# Reshaping a minibinder against ribonuclease VapC

The archaeal ribonuclease VapC has just one tryptophan in the sequence used here. It belongs to a largely helical site where aromatic and aliphatic side chains mix with charged ones, and that site is the target for an 81-residue minibinder.

Target sequence: MEGGQVVVDASVVVKWFIVEEYSSEARLLRDAYVEGLIDLAAPELLPFEVLNALRYSGAFGEDELKEVARVLDDFQLALFRLEGELALRAVEVAMRKGVTIYDASYVALAELLGATLYTADEKLIRKTRDLGVVKHVSEFQV

Starting binder: MEESLFERVLRAALRIERAIRQGELSPTSDDVRKLRRRLRLALRFDDMPSFTEEELAATARRVAGDDADDYDFLMEIIRRR

A model of the two together, with the target as the first chain:
């Protein structure tokens, strides 16, 4: 019944709400989730990062951001607290790869779930390439 | 022309319902909530113009073909969206 599981970060999710580079690729991933072909997971941090990024984009007024918040809730992504094994691995990734704990939490979640993290953050990809779980959103295929 | 996201979601919902009818899948209340959520999202993100109630019904008819049980199922999930 359920398709494969995928982790996404804010660099991908914001592209569902604004048009920018790689929006077409991010939309393919969104649509696959909406169709039930894949499941999506992320750290609980994700909605905070998305709303904050859109707020600072300058493109969203209060009512528009409230609508984004409602849509994010409707997605019902599987959100994971930074605790236990996930937290310990996120610390290891951050320290060993020189990334923030925020970025590391996405990578660690992908490892824990046996999933792929799709991101548009090329620096994150470069710093974590040897772990084998991070791909650019343009590599996503249904 | 190309199949809309809404149409693809209806086809996925019908595949699940047919599997339930055939005893190949056990239904849960979570499955129904997931279908309603997916329908709302499809209507929000579809590249087509906003759907009228007539267009929703026409799409359900196209997906169901001549099968009355399939059509009734699709119309029920559309009504409860």
């Amino acid at each position: 019944m359920e398709g494969g599981q995928v982790v996404v970060d804010a660099s991908v999710v914001v592209k569902w709400f604004i048009v920018e580079e790689y929006s077409s690729e991010a939309r393919l991933l969104r649509d696959a989730y909406v169709e039930g072909l894949i499941d999506l997971a992320a750290p609980e941090l994700l909605p905070f990062e998305v709303l904050n990024a859109l707020r600072y984009s300058g493109a969203f007024g209060e009512d528009e951001l409230k609508e984004v918040a409602r849509v994010l809730d409707d997605f019902q992504l599987a959100l994971f607290r930074l605790e236990g094994e996930l937290a310990l691995r996120a610390v290891e990734v951050a320290m060993r790869k020189g990334v923030t704990i925020y970025d590391a939490s996405y990578v660690a979640l992908a490892e824990l779930l046996g999933a792929t993290l799709y991101t548009a953050d090329e620096k994150l990809i470069r710093k974590t390439r040897d772990l084998g779980v991070v791909k650019h959103v343009s590599e996503f295929q249904v | 022309m190309e199949e809309s996201l809404f149409e693809r979601v209806l086809r996925a919902a019908l595949r699940i319902e047919r599997a339930i009818r055939q005893g190949e899948l056990s239904p849960t209340s979570d499955d129904v909530r997931k279908l309603r959520r997916r329908l709302r999202l499809a209507l929000r993100f579809d590249d087509m113009p906003s759907f009228t109630e007539e267009e929703l019904a026409a799409t359900a008819r196209r997906v169901a073909g001549d099968d009355a049980d399939d059509y009734d199922f699709l119309m029920e999930i559309i009504r409860r969206r």

Every structure and binding verdict here comes from computation, not experiment. A script picks the swaps, always in the binder, and each mutant is built from and compared with the current lead, the best design so far. The first lead is the starting binder, which has no reliable modelled position on the target.

Mutant 1. Does Ala42Leu/Phe45Tyr/Asp47Glu bind more tightly than the starting design? Result: No, it is predicted to bind less tightly. The swaps enlarge two side chains in helix 2 and one in the following loop. Neither design docks convincingly, so contacts cannot explain the drop.

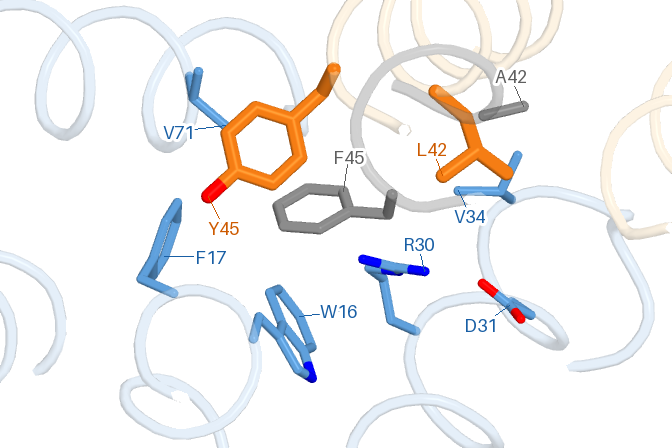
Phe45Tyr and Ala42Leu near target Trp16, Phe17, Arg30 and Val34, with the old binder laid onto the new pose, old side chains gray, new ones orange and target residues blue. In every panel, a dashed line is a polar contact in that particular model; the text goes by what most predictions agree on, which may be fewer bonds.

Mutant 2. Is Ile16Val/Leu35Trp worth making? Result: Probably, yes. A large gain in binding is predicted, and this becomes the current lead. The binder now docks in a defined way. Val16, in helix 1, only grazes target Met1, while Trp35, in helix 2, lies against target Glu35. A broad indole ring can cover a glutamate's methylene groups, making Trp35 the likelier contributor, though neither swap is tested alone.

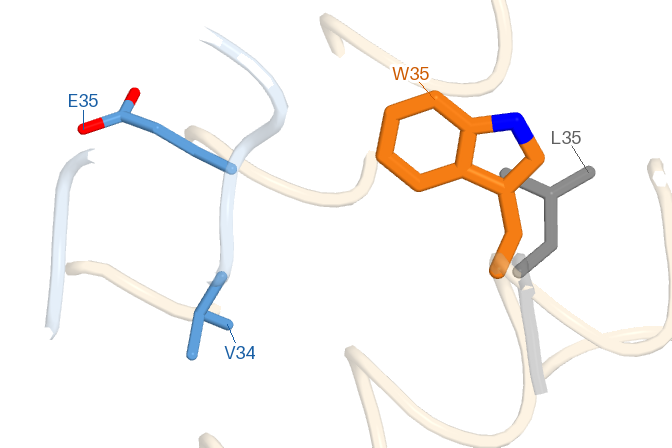
Leu35Trp beside target Val34 and Glu35.

Mutant 3. What does Arg8Gln/Ala42Leu/Phe45Met do to affinity? Result: Predicted affinity falls sharply. In the lead, Arg8 of helix 1 forms salt bridges with target Asp31 and Glu35. Phe45 rests on target Arg30, Val34 and Phe75, and Ala42 brushes that same valine. The mutant gives up a charge and a ring, adds bulk, and no longer docks reliably. Any of the three changes could be responsible.

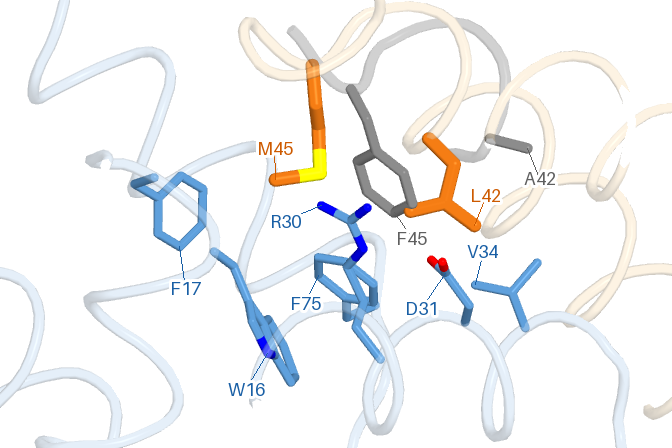
Phe45Met and Ala42Leu near target Arg30, Val34 and Phe75.

Mutant 4. Does Lys34Ile/Asp47Arg/Ala68Pro tighten binding? Result: No, the modelled binding is weaker. Asp47 pairs with target Arg27 and Arg30 in the lead, and an arginine in its place loses both salt bridges, as a charge reversal would suggest. Binder Arg44 also lets go of target Asp74. Positions 34 and 68 make no lasting target contact either way, although proline could strain helix 4.

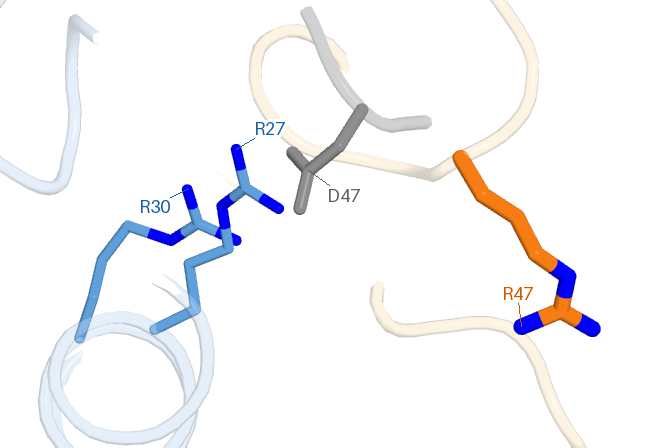
Asp47Arg with target Arg27 and Arg30.

Mutant 5. How about Glu2Pro/Ala12Ser/Trp35Tyr? Result: Probably not, as binding is predicted to fall. Ala12, in helix 1, merely skims target Glu35, whereas Ser12 hydrogen-bonds to its backbone. But Tyr35 loses the tryptophan's contact with that glutamate, and so does binder Leu5. Position 2 stays clear of the target. The lost packing may outweigh the new bond.

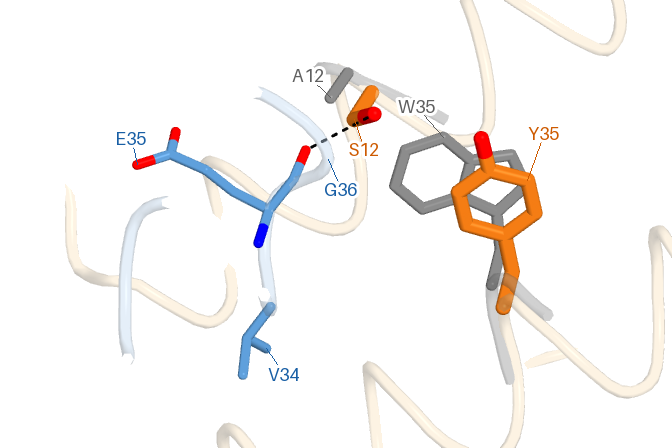
Ala12Ser and Trp35Tyr around target Val34, Glu35 and Gly36.

Mutant 6. How does Glu3Pro/Arg61Ala affect affinity? Result: There is no discernible effect on predicted affinity, and the lead stays. Neither the N-terminal loop position nor the helix 3 position holds the target, before or after. Binder Arg44 loses its salt bridge to target Glu67 at no evident cost, hinting that this pair matters little.

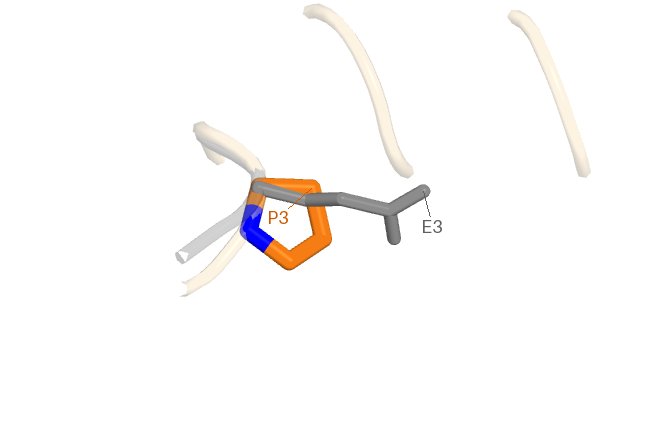
Glu3Pro, with no target residue close enough to draw.

Mutant 7. Does Arg37Tyr/Arg38Ser/Phe45Tyr grip the target more firmly than the lead? Result: No, it is expected to bind far less firmly. All three positions are in helix 2. In the lead, Arg37 lies on target Asp74 and Gln76 and hydrogen-bonds to the latter, while Arg38 covers target Val34. The mutant has no dependable docking position. Losing two long, positive side chains by an acidic surface could explain that, as could adding a hydroxyl where Phe45 meets nonpolar residues.

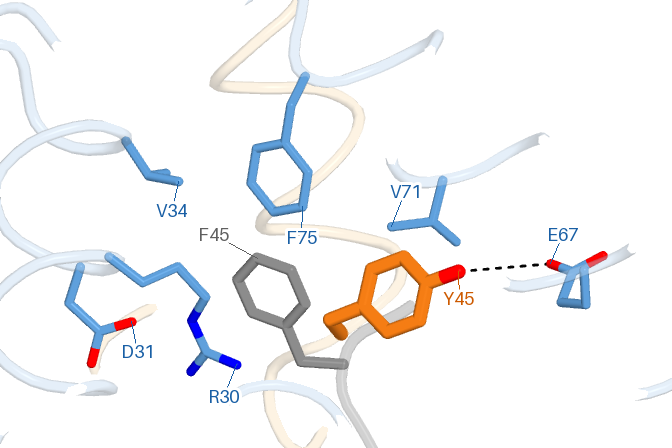
Phe45Tyr among target Arg30, Val34, Val71 and Phe75.

Mutant 8. Would Thr28Asp/Ser29Pro/Arg44Tyr pay off? Result: Probably, yes. Binding is predicted to improve, making this the current lead. Position 44, in helix 2, trades salt bridges with target Glu67 and Asp74 for packing against target Phe17, Glu67 and Val71. Neighboring Phe45 leaves target Val34 and gains Trp16, Phe17 and Val71, while binder Asp47 loses target Arg27. Two rings on a hydrophobic patch plausibly beat exposed ion pairs. The loop swaps at 28 and 29 make no steady contact but might help indirectly.

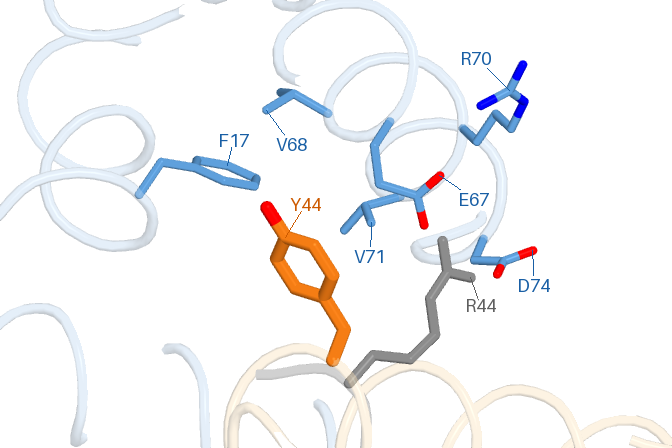
Arg44Tyr near target Phe17, Glu67, Val71 and Asp74.

Mutant 9. What happens to affinity with Arg8Tyr/Leu41Ala/Tyr44Trp? Result: Computed affinity drops steeply. In the lead, Leu41 of helix 2 sits against target Val34, Asp74 and Phe75, a span that alanine is probably too short to cover. The mutant also removes Arg8's charge and enlarges the ring at 44. It fails to dock with any certainty, and the blame cannot be divided.

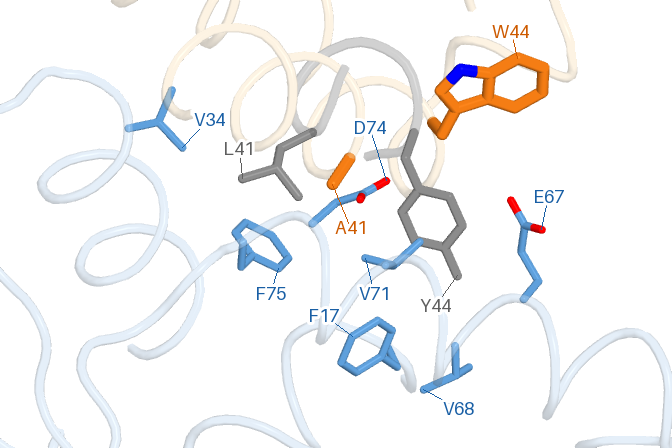
Leu41Ala and Tyr44Trp with target Phe17, Val34, Val71 and Phe75.

Mutant 10. Does Ala12Ser/Phe51Tyr bind more tightly than the lead? Result: No, about as tightly in the prediction, so the lead is unchanged. Ser12 replaces alanine's packing on target Glu35 with a hydrogen bond to its backbone, and loop position 51 stays off the target. Binder Leu5 and Arg38 pick up packing while Val9 loses some. The exchange looks roughly even.

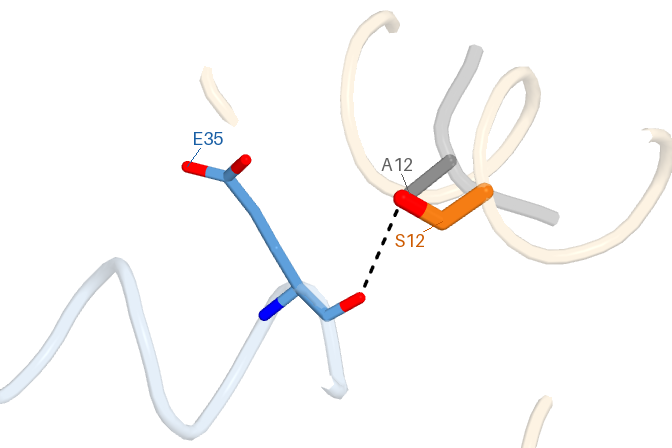
Ala12Ser next to target Glu35.

Mutant 11. Is there a case for Val9Pro/Arg40Pro/Leu41Arg? Result: Probably not, since a large loss of binding is predicted. In the lead, Val9 touches target Val34 and Glu35, and Arg40 forms a salt bridge with target Asp74. Prolines at these positions probably disturb helices 1 and 2, while Arg41 brings a charge to the leucine's largely nonpolar seat. No trustworthy binding position remains.

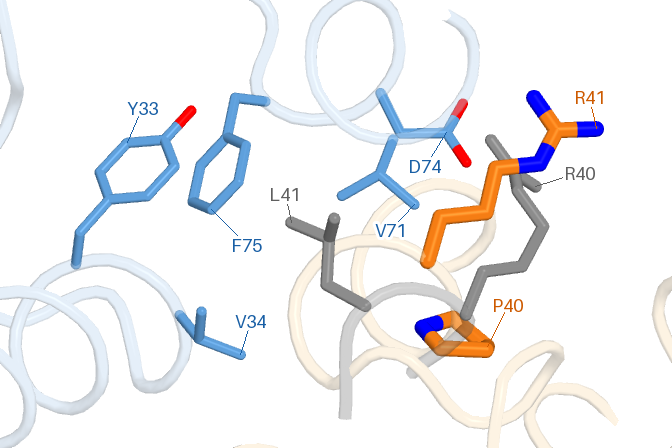
Leu41Arg and Arg40Pro, laid onto the earlier design's pose, near target Val34, Asp74 and Phe75.

Mutant 12. What is the effect of Met1Ser/Ala12Ser/Pro49Glu on affinity? Result: Predicted affinity increases, and this takes over as the current lead. Ser12 again bonds to the backbone of target Glu35, and binder Arg38 gains target Gly36, but both also happen in mutant 10 without benefit. Position 1 makes no steady contact, and Glu49 brings a loop's negative charge close to target Glu67, where proline had no contact. These contacts do not explain the gain.

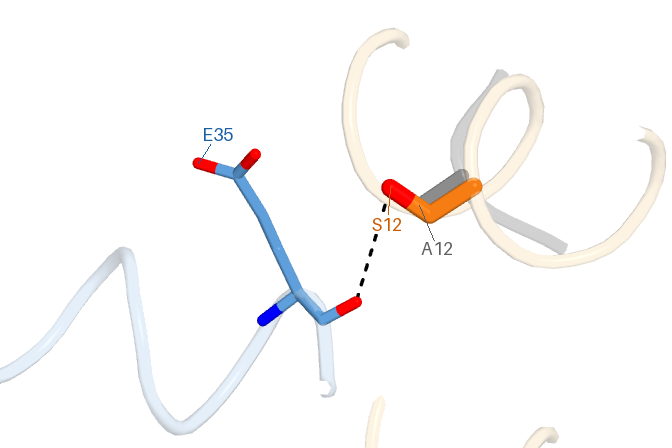
Ala12Ser and target Glu35.

Mutant 13. Does Arg8Tyr/Arg37Trp/Glu49Gln strengthen binding? Result: No, the modelled binding is much weaker. Tyr8 still touches target Glu35 but cannot keep the salt bridges to it and Asp31. Trp37 lies on target Tyr33, Phe75 and Gln76, yet forfeits the arginine's hydrogen bond to the target's Asp74 backbone. Binder Trp35 also slips off target Glu35. Gln49 turns a like-charge encounter with target Glu67 into a hydrogen bond, apparently too little to offset the losses.

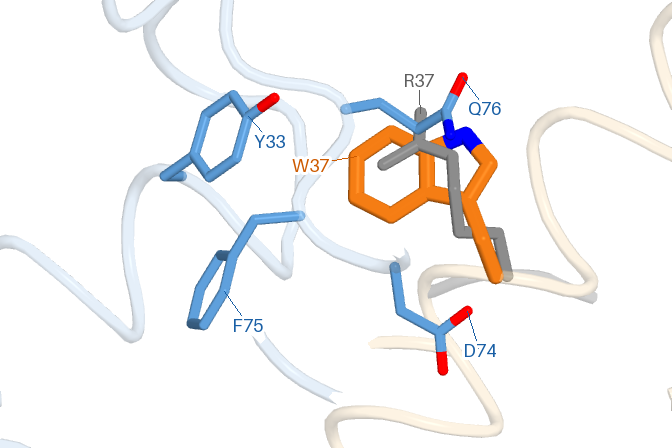
Arg37Trp with target Tyr33, Asp74, Phe75 and Gln76.

Mutant 14. Is Asp31Leu/Lys34Asp/Asp69Glu worth a try? Result: Probably, yes. A gain is predicted, and this is the new current lead. None of these positions, two in helix 2 and one in helix 4, steadily touches the target before or after, and binder Arg38 loses its contact with target Gly36. The interface offers no explanation, though the swaps might steady the binder's own fold.

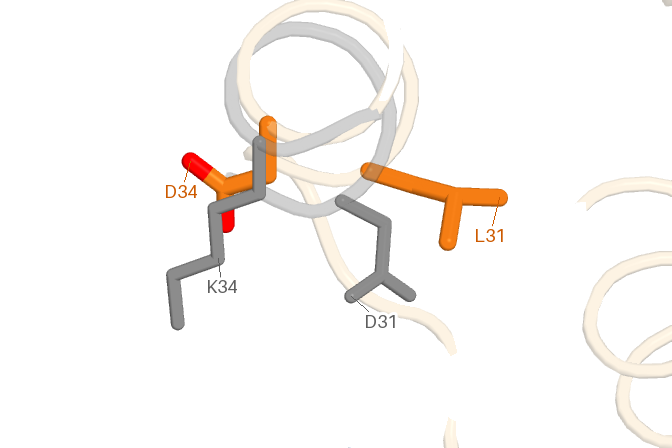
Asp31Leu and Lys34Asp, with no target residue near enough to show.

Mutant 15. How does affinity respond to Leu41Thr/Ala42Thr/Glu49Asn? Result: Predicted affinity decreases greatly. Thr41 keeps target Val34 and Phe75 but no longer reaches Asp74. Thr42 grazes target Val34 as alanine does, and Asn49 drops away from target Glu67. Elsewhere, binder Arg8 loses target Asp31, and binder Arg37 loses its hydrogen bonds to target Tyr33 and Asp74. A shorter, more polar residue at 41 may unsettle the wider interface.

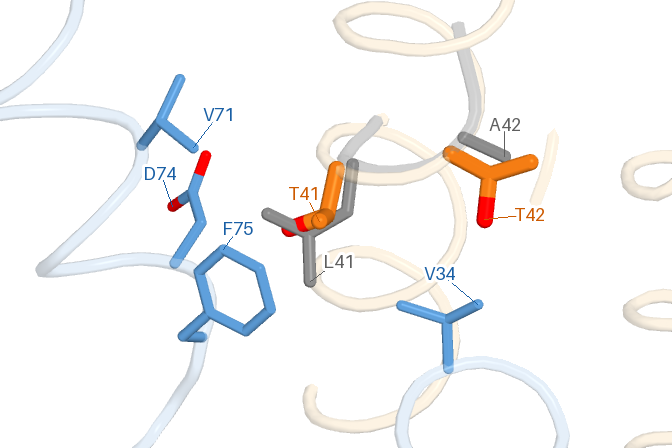
Leu41Thr and Ala42Thr facing target Val34, Asp74 and Phe75.

Mutant 16. Does Arg8Asn/Arg38Leu/Leu41Val hold the target more tightly? Result: No, far less tightly in the prediction, and its docking becomes uncertain. Asparagine lacks the charge for Arg8's salt bridges. A leucine side chain cannot supply Arg38's hydrogen bond to the backbone of target Tyr33, and valine shortens the reach at 41. Each is a plausible cause.

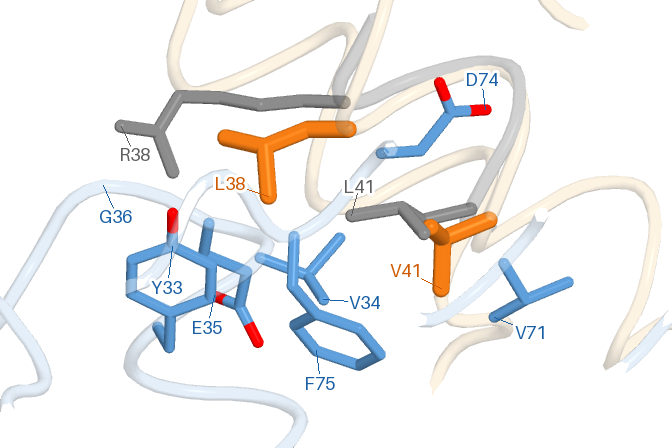
Leu41Val and Arg38Leu, laid onto the earlier design's pose, near target Tyr33, Val34 and Phe75.

Mutant 17. Would Val9Ala/Trp35Tyr/Tyr44His be worthwhile? Result: Probably not, with binding predicted to fall a long way. Ala9 loses target Val34, Tyr35 loses target Glu35, and His44 keeps only Val71 of the tyrosine's target partners. Binder Leu5 also leaves target Glu35, and Arg38 loses its bond to the target's Tyr33 backbone. All three side chains shrink, so lost packing is the likely cost.

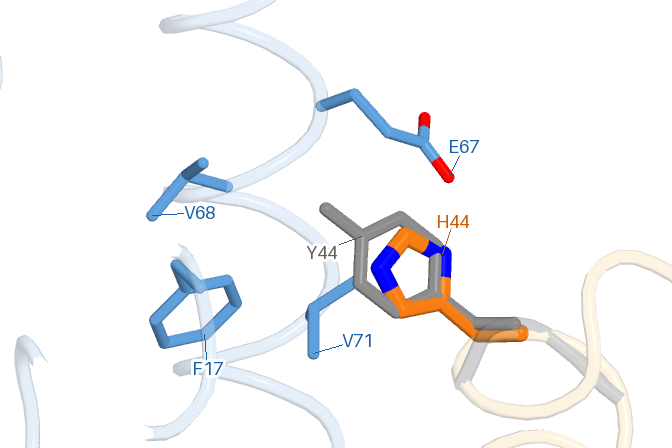
Tyr44His beside target Phe17, Glu67 and Val71.

The best design overall is mutant 14, which also carries the swaps of mutants 2, 8 and 12. It is predicted to bind far better than the start, through a confidently modelled interface.

Final binder: SEESLFERVLRSALRVERAIRQGELSPDPDLVRDWRRRLRLALYFDDMESFTEEELAATARRVAGDDAEDYDFLMEIIRRR

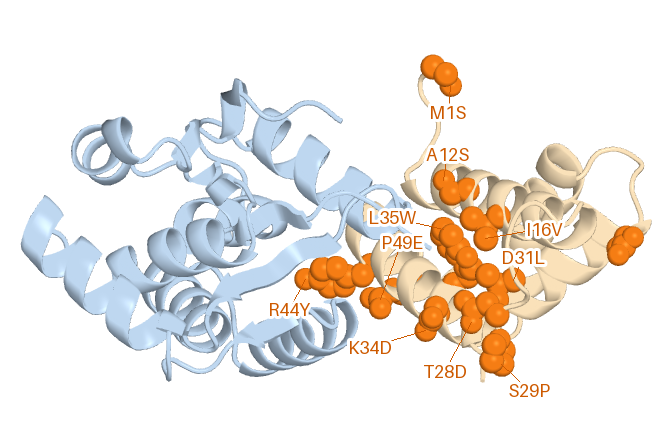
The final complex, with the target pale blue, the binder pale orange and side chains that differ from the start as orange spheres.

So what does VapC want from a binder? The predictions favor a hydrophobic center on helix 2: leucine at 41 against target Val34 and Phe75, tyrosine at 44 on target Phe17 and Val71, and phenylalanine at 45 reaching target Trp16, Phe17 and Phe75. Tryptophan at 35 covers target Glu35, while Leu5 and Val9 add nonpolar packing on target Val34 from helix 1.

Around that center, they favor arginines. Binder Arg8 pairs with target Asp31 and Glu35, Arg40 pairs with target Asp74, and Arg37 and Arg38 hydrogen-bond to the target's backbone. Position 12 accepts alanine or serine.

Because the swaps come in groups, the warnings are patterns rather than single-residue proofs. The predictions argue against replacing those arginines, shortening or charging Leu41, shrinking Trp35, altering Phe45, enlarging Ala42, making position 47 positive, or putting proline into the two helices that face the target.